Designing a minibinder against DNA polymerase III subunit chi

A surface that mixes aromatic rings with carboxylates poses a chemical problem: covering the rings is favorable, but stripping water from the nearby charges is costly. This site on DNA polymerase III subunit chi from Hyphomicrobiales presented both, largely on loops.

Target sequence: MTEVLFYQMTSQPLEKALPALLEKCLERKWKVVVQAAAPERIAALDDALWTYSDDSFLPHAADGDGAEETIWLTTTELNPNGAHVRVLVDGAQPPDLASYARALILFDGHDPEALDATRAQWRTLKSAGHEVTYWRQAEDGRWKREA

Starting 94-residue binder: MREKAREIAEELIRRKVGAVELENGYLQFRLNGKRLRAEFYEIDENGESEYVTVPSGWNPVDGMSVEELAELILRKILGFAKWYPEYAEEILSQ

In silico complex, binder last:
């Protein structure tokens, strides 16, 4: 049983919302895998995760086998760093989540197809016995629980 | 540490690589075209270096003056110190 948090992005794009969530994970000493559906998104996030502010230096990598990384970016279903948290973006399909403490599913709240896919994922993951919560982004970028 | 960041910026312009040396490692900045990358290497008891991944992506620096690049380097060293606290005191004393 894993805590699955659905994050509906509304006021910020992924490149702004994701770094804040990842910083909170690292402050708790958690390891993270970020899974995207396309290599182009991995490359874009790789750059964004240390350019989102002037003093950002968020430890992460998209290269190598991932075993030594605090945050690893991938299109695969692998968990080579033993991550506590799995983050899924851009409609990436969740692998088996049983070994994670948390899964964060970020989706575009302005995309009707993403909303429909997310509802289907919600039902599937809840039926599998996971604890599922739903969060919507406020105008200031903070997250508010909706369900 | 401002003076060190300036030295690194000047070395980056001249040699495309500049580093902060630490007792047990070094934080290296590298230019590849118009983009900046950071690398951190730990040096083990046998004197062999092992790459430790820091941010692996690229930071665009096209059009920066040496002064702007030095300020960016200073900011990134401060960022490094935040996430790598075991090296923070030593690197900030540079």

Every structure and change in binding described here was computed, and none was measured. Each variant was built from and compared with the best design so far, called the parent.

1. Changing alanine 38 to methionine, in binder strand 3, was predicted to weaken binding greatly. The alanine had rested against target Trp50 and Phe57, and the variant could not be placed reliably. A longer side chain probably lacked room there.

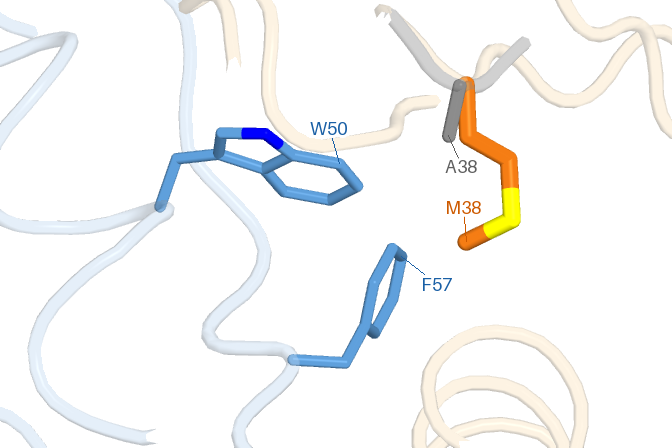
Alanine 38 to methionine beside target Trp50 and Phe57, with the old side chain gray, the new one orange and target residues blue. These views use one predicted model apiece and draw its polar contacts as dashes; the discussion ignores those that don't recur across predictions.

2. Proline 55 to alanine, in strand 4, gave stronger predicted binding and was carried forward. Alanine kept the contacts with target Trp50 and Phe57 but gave up Leu58 and His60. Elsewhere, binder Arg35 gained a salt bridge to target Asp46, and binder Leu36 reached target Trp50. Removing the rigid ring may have let the sheet settle better.

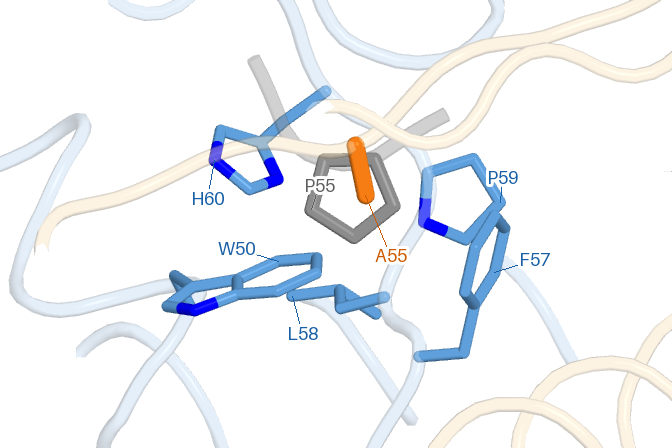
Proline 55 to alanine, with target Trp50, Phe57, Leu58 and His60.

3. Valine 54 to lysine and tryptophan 58 to proline in strand 4, with arginine 75 to lysine in helix 2, were predicted to strengthen binding. Binder Lys54 kept a backbone hydrogen bond to target His60, adding contact with Ala61 and a salt bridge to Asp63. Proline lay against target Asp47 and Thr51, which tryptophan had only grazed, while position 75 still touched target Asp54 and Asp55. Charge pairing and fit may both have helped, and all three substitutions entered the parent.

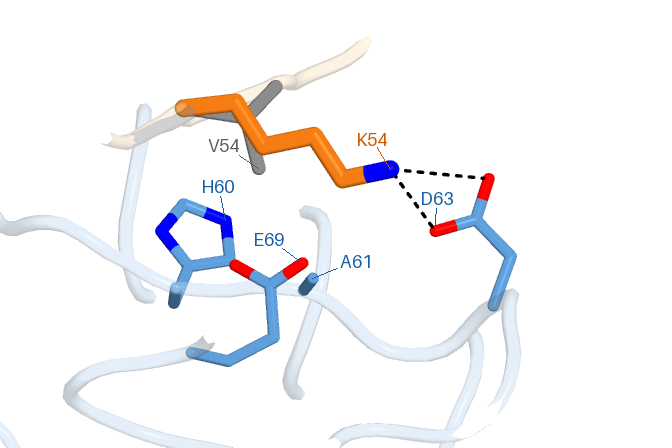
Valine 54 to lysine, with target His60, Ala61 and Asp63.

4. With leucine 36 to phenylalanine in strand 3 and glycine 57 to glutamate in strand 4, predicted binding was much weaker. Both original residues had bordered target Trp50, and the variant had no dependable binding geometry. Added bulk, or a new carboxylate near target Asp47, could have been responsible.

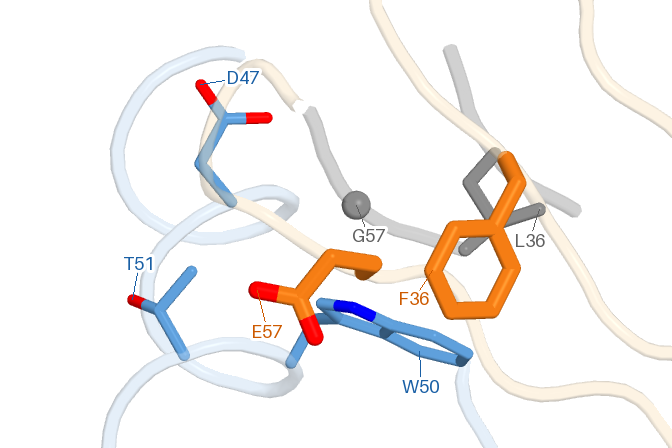
Glycine 57 to glutamate and leucine 36 to phenylalanine, overlaid on the parent's pose near target Asp47, Trp50 and Thr51.

5. Phenylalanine 80 to valine, in helix 2, weakened predicted binding. Both side chains touched target Phe57, but the smaller valine probably covered its ring less well.

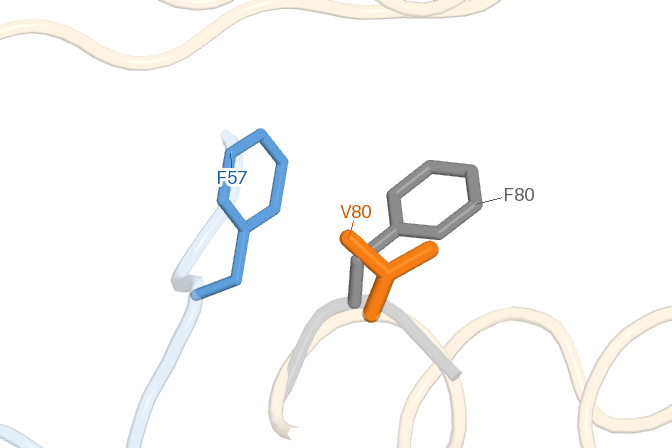
Phenylalanine 80 to valine beside target Phe57.

6. Alanine 55 to arginine made predicted binding far weaker. Arginine retained target Trp50 but lost Phe57, the binder shifted, and its Arg35 lost salt bridges to target Asp46 and Asp47. A long, charged side chain apparently fitted poorly on the aromatic patch.

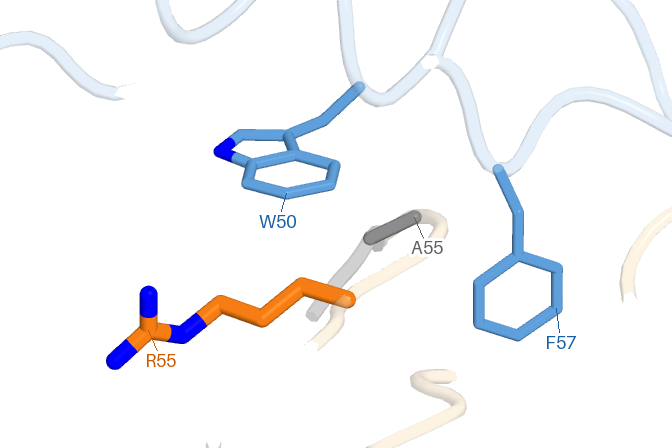
Alanine 55 to arginine near target Trp50 and Phe57, with the parent overlaid on the new pose.

7. Changing tyrosine 51 to aspartate, in strand 4, was predicted to weaken binding sharply. Tyrosine had lain against target Glu68 and Glu69, hydrogen bonding to the latter. Aspartate held no lasting contact and the binder moved, plausibly through both lost packing and repulsion between acids.

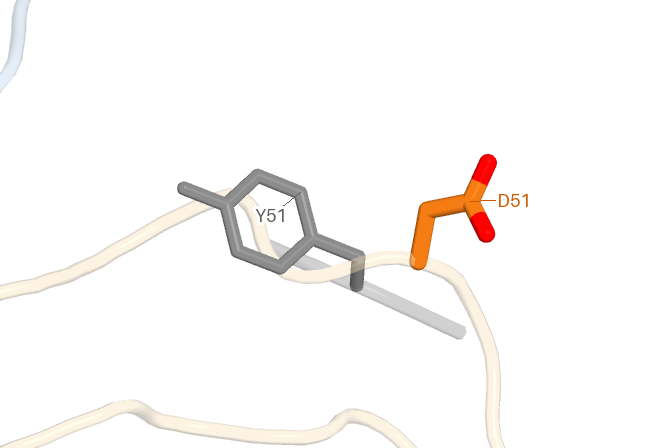
Tyrosine 51 to aspartate, with the parent overlaid on the new pose.

8. Serine 56 to histidine in strand 4, with tyrosine 84 to leucine in a loop, gave much weaker predicted binding. Histidine engaged target Asp46, but the backbone hydrogen bond to target His60 disappeared, as did binder Arg35's bridge to Asp46. Leucine lost tyrosine's faint contacts with target Pro59 and Thr70. Histidine may have disrupted the polar network, though its effect was not isolated.

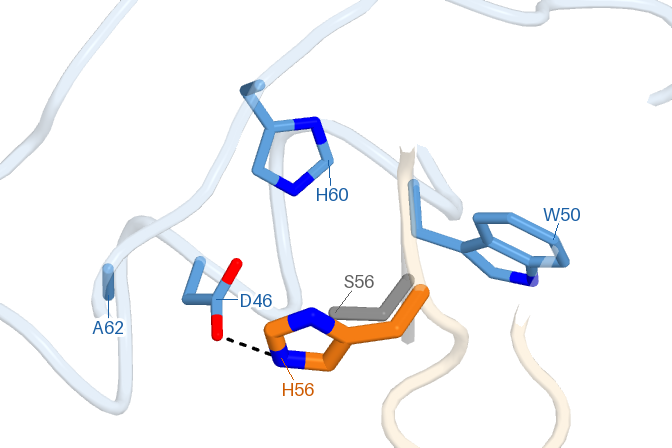
Serine 56 to histidine, with target Asp46, Trp50 and His60.

9. Predicted binding was far weaker after changing alanine 55 to tryptophan. The new residue kept target Trp50 and Phe57 and reached Leu58 and Pro59, but binder Pro58, Leu72 and Lys75 each lost a contact. Alanine had now outperformed proline, arginine and tryptophan, suggesting that a small side chain here let the surrounding interface fit.

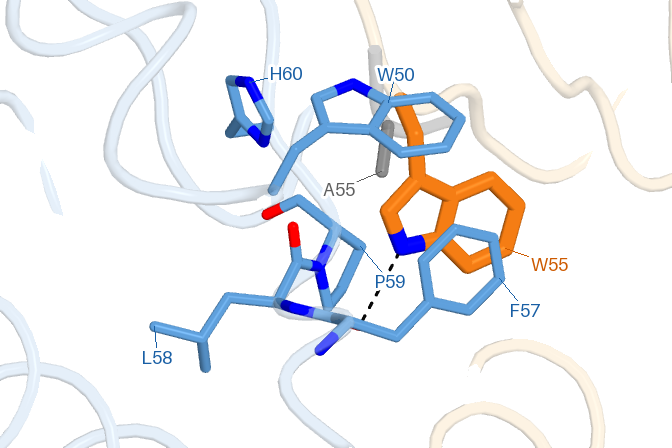
Alanine 55 to tryptophan, with target Trp50, Phe57, Leu58 and Pro59.

10. Lysine 82 to phenylalanine, in helix 2, left predicted binding essentially unchanged. Lysine had only brushed target Glu23, and phenylalanine found no steady partner, as might be expected at the rim. The parent was retained.

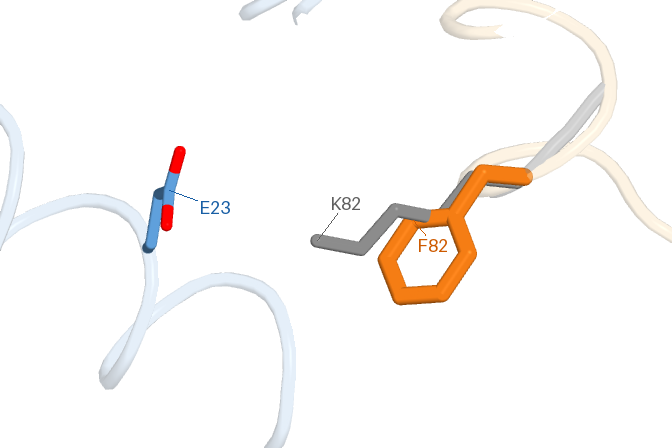
Lysine 82 to phenylalanine near target Glu23.

11. Leucine 22 to methionine in strand 1, lysine 54 to valine and proline 58 to tryptophan together weakened predicted binding greatly. Position 22 had no lasting target contact either way. Valine gave up target Ala61 and the Asp63 salt bridge, while tryptophan kept target Asp47 but lost Thr51. This suggested that binder Lys54, Pro58 or both had contributed in variant 3.

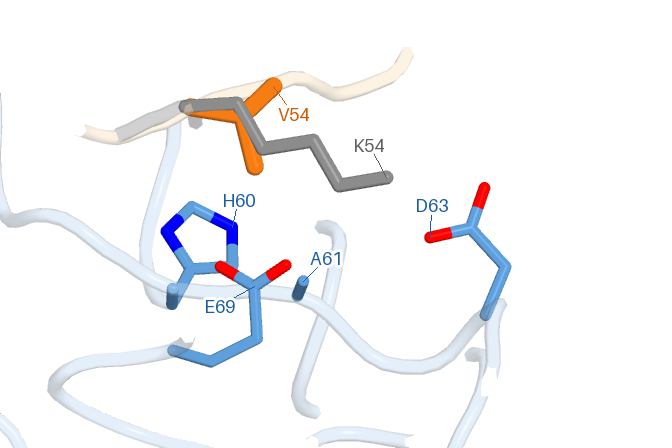
Lysine 54 to valine, with target His60, Ala61 and Asp63.

12. Arginine 35 to lysine in strand 3, with glycine 63 to lysine in a loop, strengthened predicted binding, and this variant became the parent. Binder Lys35 preserved the bridges to target Asp46 and Asp47, and binder Ser56 gained a hydrogen bond to that same Asp46. Binder Lys63 made no steady contact, although its charge may have complemented the acidic surface from afar. The contacts did not reveal which substitution mattered more.

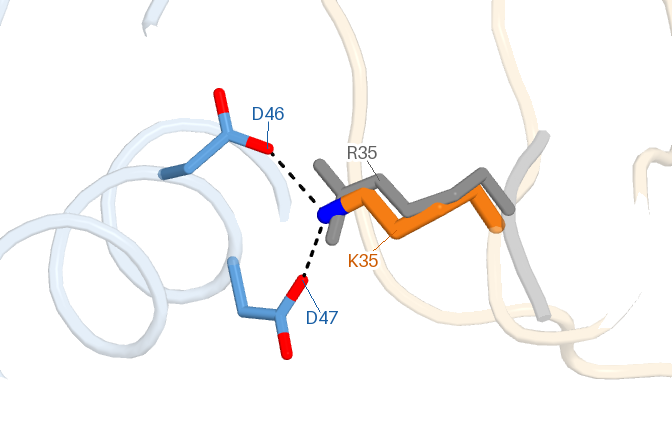
Arginine 35 to lysine beside target Asp46 and Asp47.

13. Combining leucine 36 to asparagine, serine 56 to aspartate and, in helix 2, lysine 76 to arginine made predicted binding much weaker. Asparagine put a polar group against target Trp50, and aspartate brought negative charge close to target Asp46 and Asp63. Arginine kept lysine's hydrogen bond to the target backbone at Ser56 but lost those at Trp50 and Ser53. Any of these could have been costly.

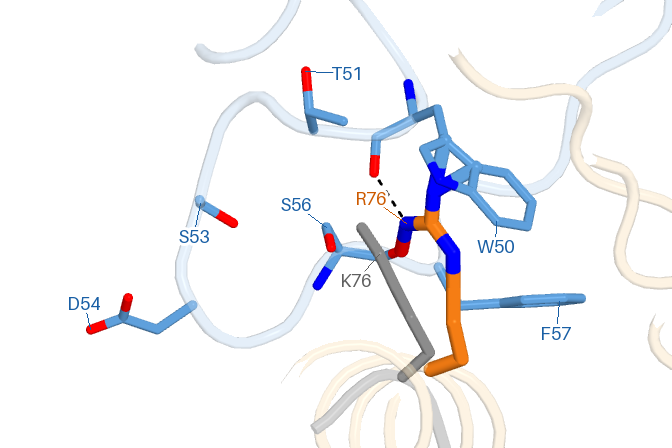
Lysine 76 to arginine, with target Trp50, Ser53, Ser56 and Phe57.

14. Leucine 36 to alanine with serine 56 to threonine was predicted to weaken binding. Threonine preserved the hydrogen bonds to target Asp46 and His60, whereas alanine scarcely reached target Trp50. Lost hydrophobic packing seemed the likelier cause, though threonine's extra methyl could not be excluded.

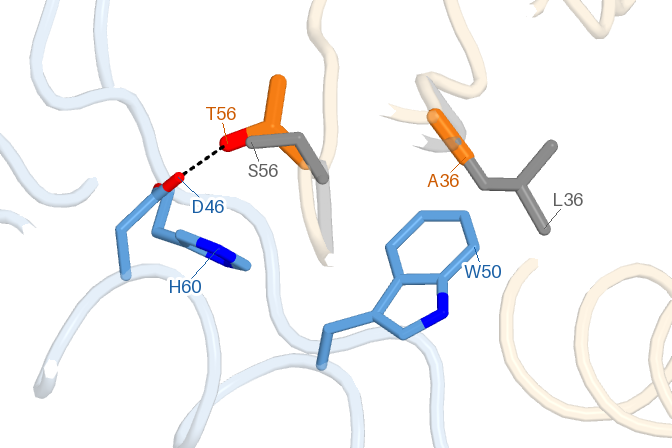
Serine 56 to threonine and leucine 36 to alanine, with target Asp46, Trp50 and His60.

15. With lysine 35 to arginine and lysine 54 to alanine, predicted binding was weaker. Arginine still paired with target Asp46 and Asp47. Alanine held the backbone bond to target His60 but lost Ala61 and Asp63, and binder Ser56 lost its bond to target Asp46. Either substitution may have contributed.

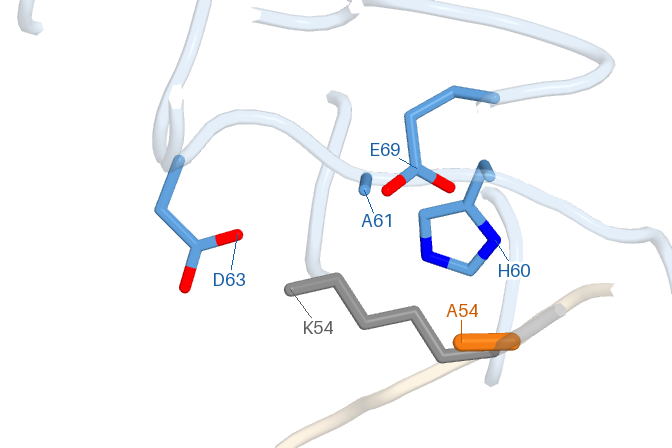
Lysine 54 to alanine, with target His60, Ala61 and Asp63.

16. Lysine 54 to isoleucine, proline 58 to tryptophan and, in helix 2, tryptophan 83 to glutamine gave far weaker predicted binding. Isoleucine could not pair with target Asp63, and position 58 lost target Thr51. Binder Trp83 had spanned target Glu23, Leu26, Glu27 and Pro59 and hydrogen bonded to the Phe57 backbone, whereas glutamine touched only Pro59. These losses probably compounded one another.

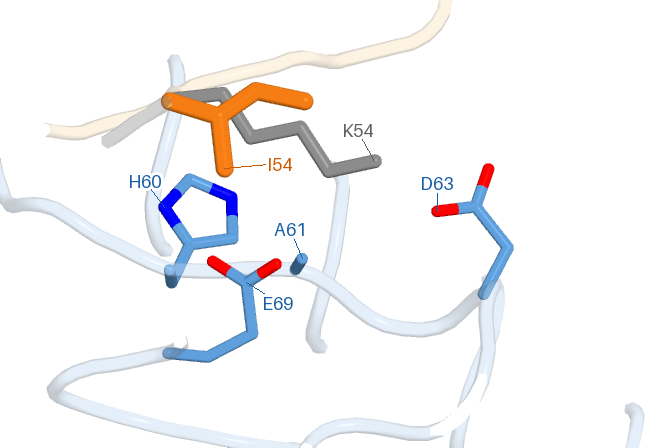
Lysine 54 to isoleucine, with target His60, Ala61 and Asp63.

The best design was variant 12, with far stronger predicted binding than the start. It carried proline 55 to alanine, valine 54 to lysine, tryptophan 58 to proline, arginine 75 to lysine, arginine 35 to lysine and glycine 63 to lysine.

Final sequence: MREKAREIAEELIRRKVGAVELENGYLQFRLNGKKLRAEFYEIDENGESEYVTKASGPNPVDKMSVEELAELILKKILGFAKWYPEYAEEILSQ

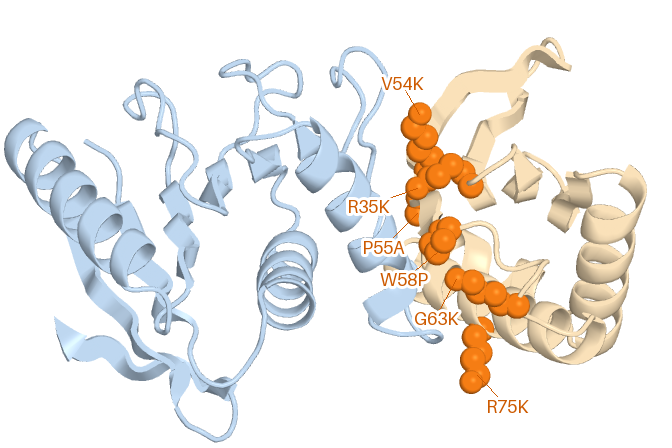
The final complex, with the target pale blue, the binder pale orange and side chains that differ from the start as orange spheres.

The predictions favored covering target Trp50 and Phe57 with small side chains at binder positions 38 and 55, flanked by the larger hydrophobic Leu36 and Phe80. Around that core, the preferred binder set Lys35 against target Asp46 and Asp47, Lys54 and Arg37 against target Asp63, and Lys76 against the target's backbone. It also kept compact Ser56 and Pro58 along strand 4 and aromatic Tyr51 and Trp83 at the edges, although many of these preferences rested on combined substitutions. The predictions disfavored bulk at binder positions 38 and 55, smaller hydrophobic residues around them, and new carboxylates facing the target's acids.